# Varying a nanobody against FliT

The target is the flagellar protein FliT from Enterobacter.

Target sequence: MADKLTRQIALMLQSNERLQQLADEEAWEYFNEEVAAYARGMQALCEFNLSPLAEDVRAQLAQLLAQDERLRQRMSVRLGHLSNNISALLKSNASAQAYHTV

Starting nanobody, numbered sequentially along the chain: QVQLQESGGGLVQAGGSLRLSCAASGRTSSIDIMGWFRQAPGKEREFVTAIFVRLGLANYADSVKGRFTISRDNAKNTAYLQMNSLKPEDTAVYYCAGLRLNLRNPTGTFDYWGQGTQVTVSS

Co-folded model of the target and the binder:
């Protein structure tokens, strides 16, 4: 059971790093394809028991949430660059949910 | 440095509803997960639900799925527990709890705890 959560976190960290690389390369078509699977994997975290968490699992989850925050900030910056008008406000309102296509 | 205060407990008939609130104060910006636990007389404290504060994703114990809903108001630093279709076995002291993942906690459980609020469900 703890092995499943640890494995899920590791997969999500790997996916996040790939998305960061795709963003660095401005490979947005591939980014948008992978971000959907990433979002589903993040949502699956709510299927695991969160108490107790072993100390190493706490650290891995903290790392994942920090990397997720950075990724979401990069996506927000990109959306700002793509749109300078009411569409950006509407998309920002719709993207109050965790993830969206950039 | 973080204080949690529960409210909204009380006596209710089976089938009824209650809404618990957990107000957080102090240095609350680093709380990653907020949750609810409960402890019935003579039993160990058990997990009820938790929410990832920034993601808005919630996890529920099987015994409360479909009946309980956790939510939060980040502007007020308050978590809520809506309890519907209450049963006598839901009778317990309900504790609000907070988890800061960057803190070291060898117990593995949540880091901050309220004093609890009593919920009593009569048949």
């Amino acid at each position: 059971m703890a092995d499943k959560l640890t494995r899920q976190i590791a997969l999500m960290l790997q996916s996040n790093e790939r998305l960061q690389q795709l963003a660095d390369e401005e490979a947005w078509e591939y980014f948008n394809e992978e971000v959907a699977a990433y979002a589903r994997g993040m949502q699956a975290l709510c299927e695991f028991n969160l108490s107790p968490l072993a100390e190493d699992v706490r650290a891995q989850l903290a790392q994942l949430l920090a990397q997720d925050e950075r990724l979401r900030q990069r996506m927000s910056v990109r959306l700002g660059h793509l749109s300078n008008n009411i569409s950006a406000l509407l998309k920002s309102n719709a993207s109050a949910q965790a993830y969206h296509t950039v | 440095q973080v204080q949690l205060q529960e409210s909204g407990g009380g006596l209710v008939q089976a089938g009824g509803s209650l809404r618990l609130s957990c107000a957080a104060s102090g240095r609350t910006s680093s709380i990653d997960i907020m949750g609810w636990f409960r402890q019935a007389p003579g039993k160990e404290r058990e997990f009820v639900t938790a929410i990832f504060v920034r993601l808005g994703l919630a996890n529920y114990a099987d015994s409360v799925k479909g009946r309980f809903t956790i939510s939060r108001d980040n502007a007020k630093n308050t978590a809520y527990l809506q309890m519907n279709s209450l049963k006598p076995e839901d009778t317990a002291v309900y504790y609000c709890a907070g988890l800061r993942l960057n803190l070291r906690n060898p117990t593995g459980t949540f880091d901050y705890w309220g004093q609890g609020t009593q919920v009593t469900v009569s048949s």

All structures and changes in binding described here were predicted, not measured.

## The edges of the interface

We began with L57Y+G108H, and predicted affinity fell. In the template, the best design so far, CDR2's Leu57 had rested against the target's Gln43, while CDR3's Gly108 made a backbone hydrogen bond with the target's Leu53. The variant could not be placed reliably, and either larger side chain might have been responsible.

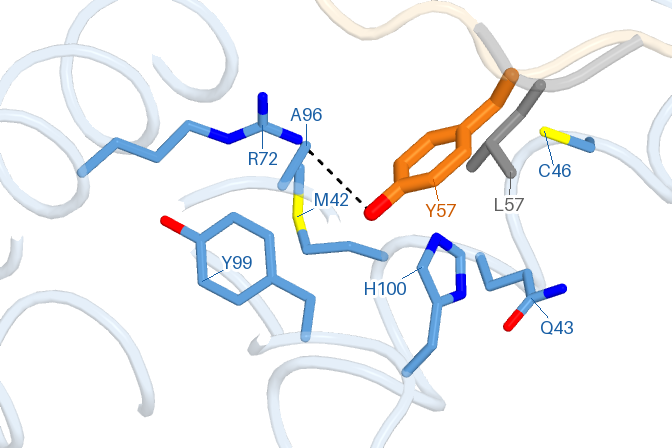
L57Y near target Met42, Gln43 and Cys46, with the old side chain gray, the new one orange and target residues blue. Each close-up shows one of several predicted models, with close polar atoms joined by dashes; the text counts only contacts that most of the models share.

With I33E+L57S, predicted binding was also reduced. Ile33 in CDR1 had leaned on the target's Leu50, a poor neighbor for a charge, and serine offered Gln43 less surface than leucine. Both explanations remained tentative, since the pose was uncertain.

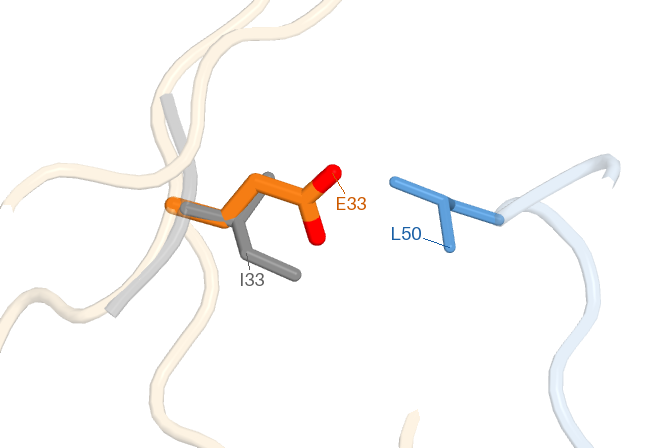
I33E, laid onto the template's pose, beside target Leu50.

The predicted effect of D32N+L99Q was negative. Asp32 in CDR1 had only grazed the target's Leu65, and Leu99 in CDR3 its Leu50, Leu53 and Arg58. Such light contacts hardly explained why no dependable pose emerged.

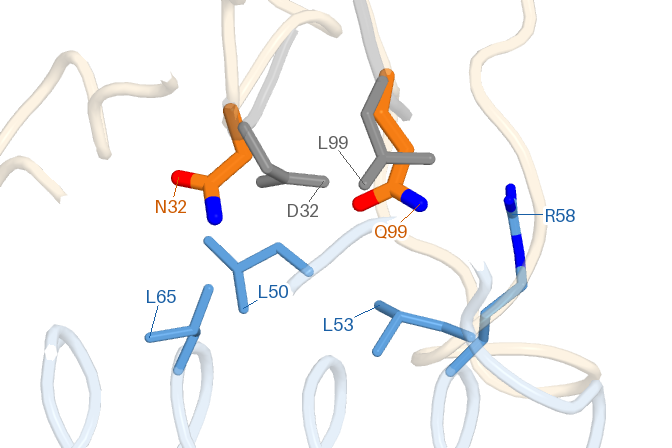
L99Q and D32N, laid onto the template's pose, with target Leu50, Leu53, Arg58 and Leu65.

## CDR3 and the region around the target's Arg58

Next came G108D alone, and predicted affinity decreased, with no trustworthy pose. Glycine can adopt backbone shapes that other residues resist, so its hydrogen bond to the target's Leu53 may have depended on that freedom. This would also fit the earlier histidine variant.

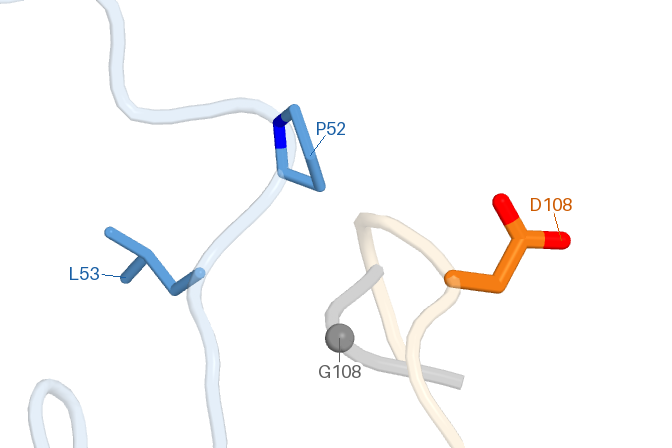
G108D beside target Pro52 and Leu53.

For L101Y+T107D, predicted binding was reduced. Leu101 had nestled against the target's Arg58, Leu61 and Ala62, whereas Thr107 merely brushed its Pro52. Tyrosine may have been too bulky, but the pose was unresolved and the aspartate could not be ruled out.

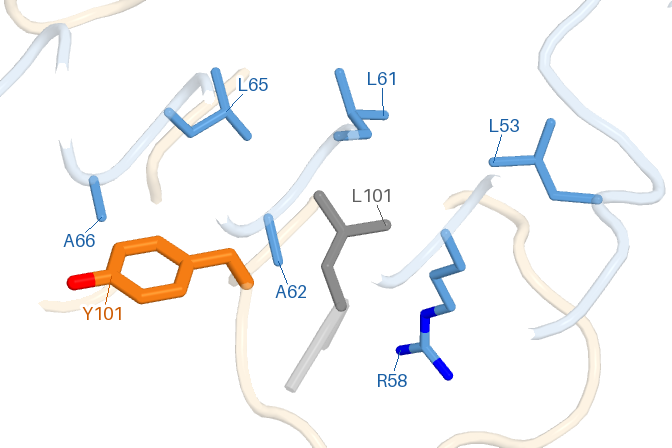
L101Y among target Leu53, Arg58, Leu61, Ala62 and Leu65.

With R100L, predicted affinity rose sharply. Position 100 hydrogen-bonded to the target's Arg58 through its backbone both before and after, and the binder's Phe52 gained a contact with the target's Cys46. Perhaps removing a positive charge eased the approach to Arg58, although the contacts did not establish this. The variant became the template.

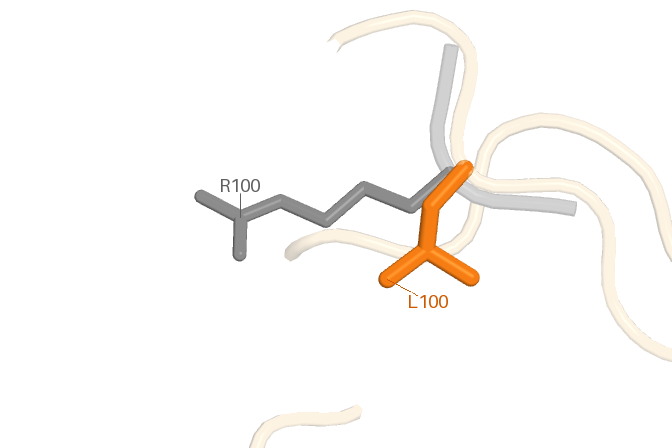
R100L, with no target residue close enough to be drawn.

Then we saw L99I, whose predicted effect was strongly negative. Leucine's light touch on the target's Leu50, Leu53 and Arg58 gave way to an uncertain pose. The contacts offered no reason for so large a response to so small a change.

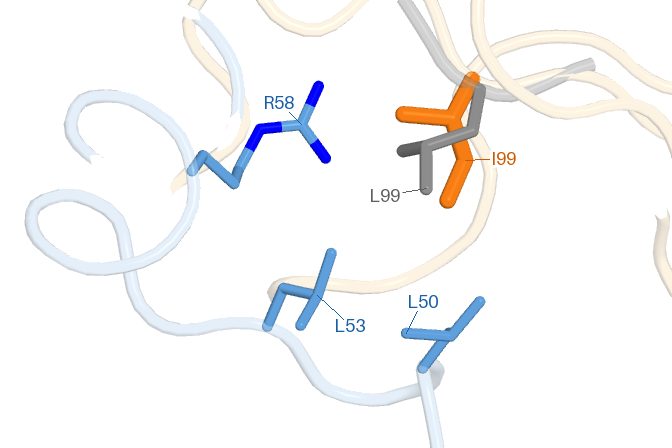
L99I near target Leu50, Leu53 and Arg58.

## CDR1

S29D left predicted binding essentially unchanged. Neither serine nor aspartate made lasting contact with FliT, so the new charge presumably had little to act on. The template kept its serine.

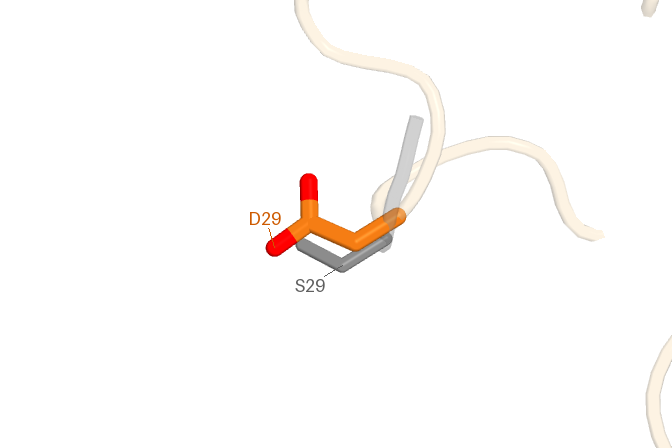
S29D, with no target residue near enough to show.

## Along the CDR3 loop

With L99I+L100D, predicted binding was improved. Ile99 skimmed the target's Leu50, Leu53 and Arg58 as leucine had, and Asp100 kept the backbone hydrogen bond to Arg58.

Recall that Ile99 had fared badly beside Leu100. Those two variants differed only at position 100, so aspartate made the difference in that setting. Going from arginine to leucine to aspartate suggested that negative charge suited the surroundings of Arg58, although Asp100 formed no salt bridge. Whether isoleucine itself contributed remained unknown. Both replacements entered the template.

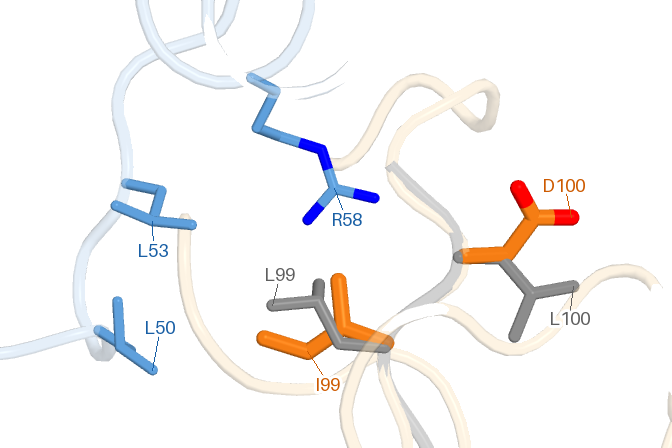
L99I and L100D with target Leu50, Leu53 and Arg58.

After T107R, predicted affinity stayed about level. Arginine, like threonine, only brushed the target's Pro52, which suggested that this position had room to spare. The replacement was not carried forward.

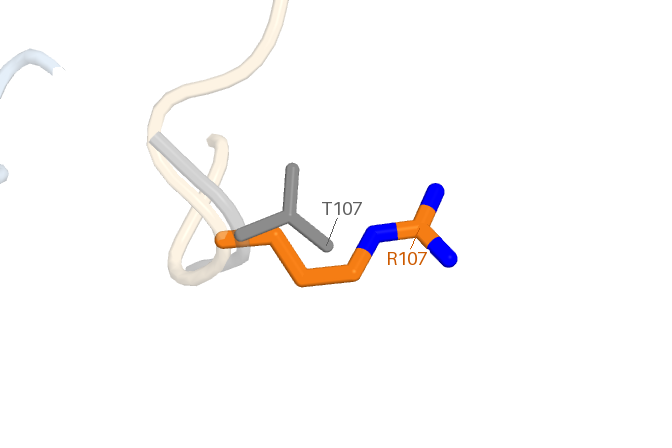
T107R, with no target residue within drawing range.

L101V+N105Q made predicted affinity fall steeply. The shorter Val101 met the target's Leu61, Ala62 and Leu65 but no longer its Arg58. Gln105 lost the backbone hydrogen bond that Asn105 had made to the target's Glu55.

The changes spread further. The binder's Phe52 left the target's Leu50 and Leu65, and the backbone of its Leu103 released Arg58. New contacts from binder Asp32, Leu55 and Leu57 to target Leu65, Met42 and Cys46, respectively, apparently did not compensate. Neither replacement could be singled out.

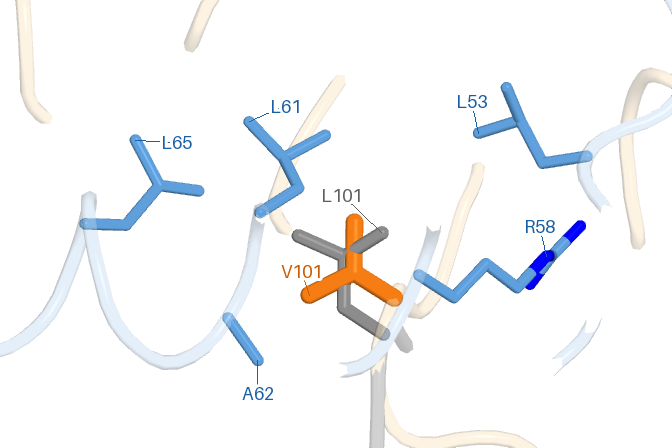
L101V with target Leu53, Arg58, Leu61, Ala62 and Leu65.

## CDR2 and the target's hydrophobic patch

For L55F+N59R, predicted affinity decreased greatly. Yet Phe55 pressed against the target's Met42, Leu65 and Asp68, which leucine had only grazed, and the binder's Leu101 reached Leu65. Arg59 lay against the target's Cys46 and Phe48 and hydrogen-bonded to its Asn49 and the backbone of Glu47.

What disappeared was Asn59's hydrogen bond to the Cys46 backbone. That loss may have mattered, but the contacts did not fully explain the result. A busier interface was no guarantee of better predicted binding.

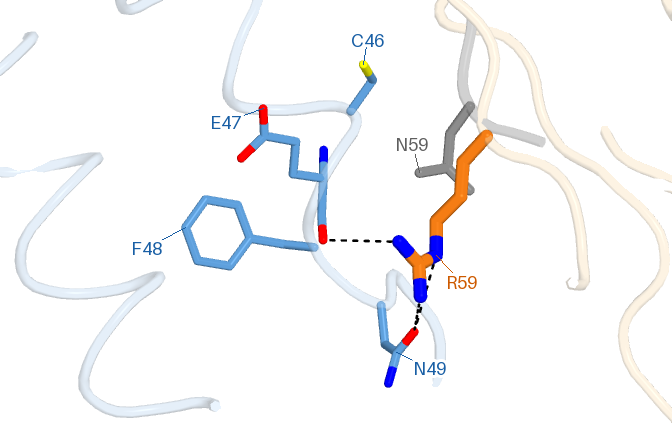
N59R beside target Cys46, Glu47, Phe48 and Asn49.

F52L on its own reduced predicted binding. The phenylalanine ring had spanned the target's Leu45, Leu50, Leu61 and Leu65, whereas leucine reached only Leu50. Being hydrophobic was evidently not enough, and the patch seemed to need the ring's breadth.

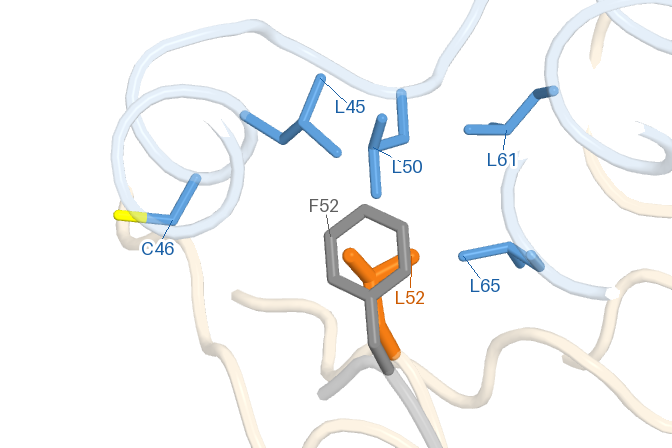
F52L facing target Leu45, Cys46, Leu50, Leu61 and Leu65.

The predicted effect of F52K+L101I was heavily negative, and no convincing pose was found. Lysine would have brought a charge to that same leucine patch, while isoleucine branches nearer the backbone than Leu101 and may have fitted the target's Leu61 and Ala62 poorly. Their effects could not be separated.

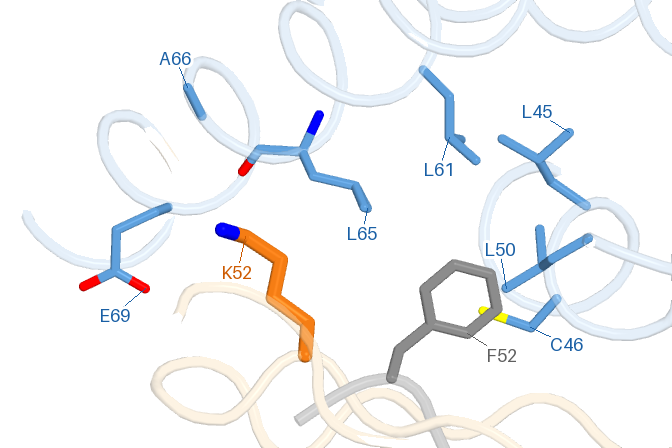
F52K with target Leu45, Leu50, Leu61, Leu65 and Glu69.

## CDR3 against the target's helix

With L101E, predicted affinity fell a long way, and the pose became unreliable. Glutamate might have paired with the target's Arg58, but it also had to replace leucine against the nonpolar Leu61 and Ala62, where burying a charge would probably be costly. The charge that suited position 100 did not suit its neighbor.

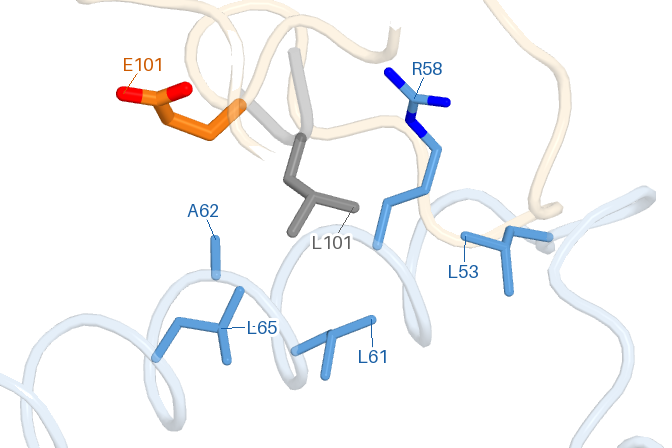
L101E, laid onto the template's pose, with target Arg58, Leu61, Ala62 and Leu65.

For I99D+L103W, predicted binding was greatly reduced. Ile99 had bordered the target's Leu50, Leu53 and Arg58, and Leu103 had hydrogen-bonded to Arg58 through its backbone. A charge beside those leucines or a bulky ring could have disturbed the loop, but without a credible pose we could not tell which.

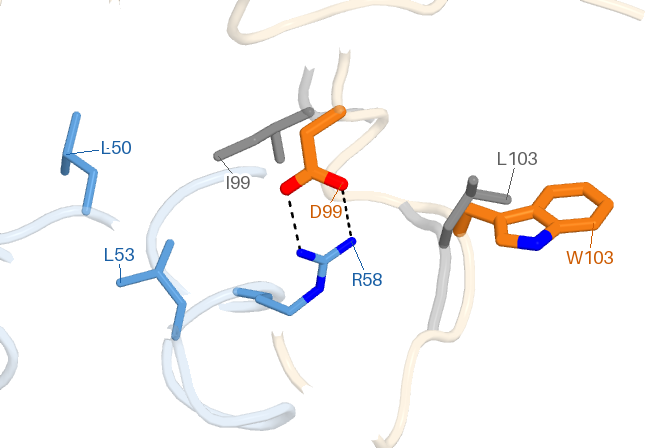
L103W and I99D near target Leu50, Leu53 and Arg58.

## The whole interface

The best design carried L99I+R100D relative to the start. Its predicted affinity was far higher, and its interface was modelled with moderate confidence.

Final sequence: QVQLQESGGGLVQAGGSLRLSCAASGRTSSIDIMGWFRQAPGKEREFVTAIFVRLGLANYADSVKGRFTISRDNAKNTAYLQMNSLKPEDTAVYYCAGIDLNLRNPTGTFDYWGQGTQVTVSS

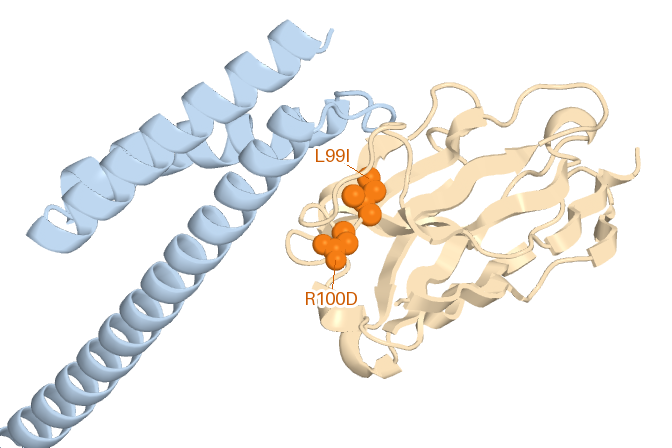
The final complex, with the target pale blue, the binder pale orange and side chains that differ from the start as orange spheres.

So what does FliT want from this nanobody? The predictions favor a broad aromatic side chain at binder position 52, covering the target's leucine patch, and leucine at 101, against its Arg58, Leu61 and Ala62. Around these, binder Ile33 and Phe110 met target Leu50, Leu57 met target Gln43, and Asn59 bonded to the target's Cys46 backbone.

They also favor preserving CDR3's polar network. The target's Arg58 was held by the backbones of Asp100 and Leu103 and by a salt bridge from Asp111, while binder Asn105, Gly108 and Thr109 hydrogen-bonded to target Glu55, Leu53 and Ser51, respectively. Position 100 did better without arginine, and best as aspartate paired with Ile99. Positions 29 and 107 tolerated the single replacements tried.

The predictions argue against shrinking Phe52, putting charge on the nonpolar contacts, replacing Gly108, or judging position 99 apart from its neighbor at 100.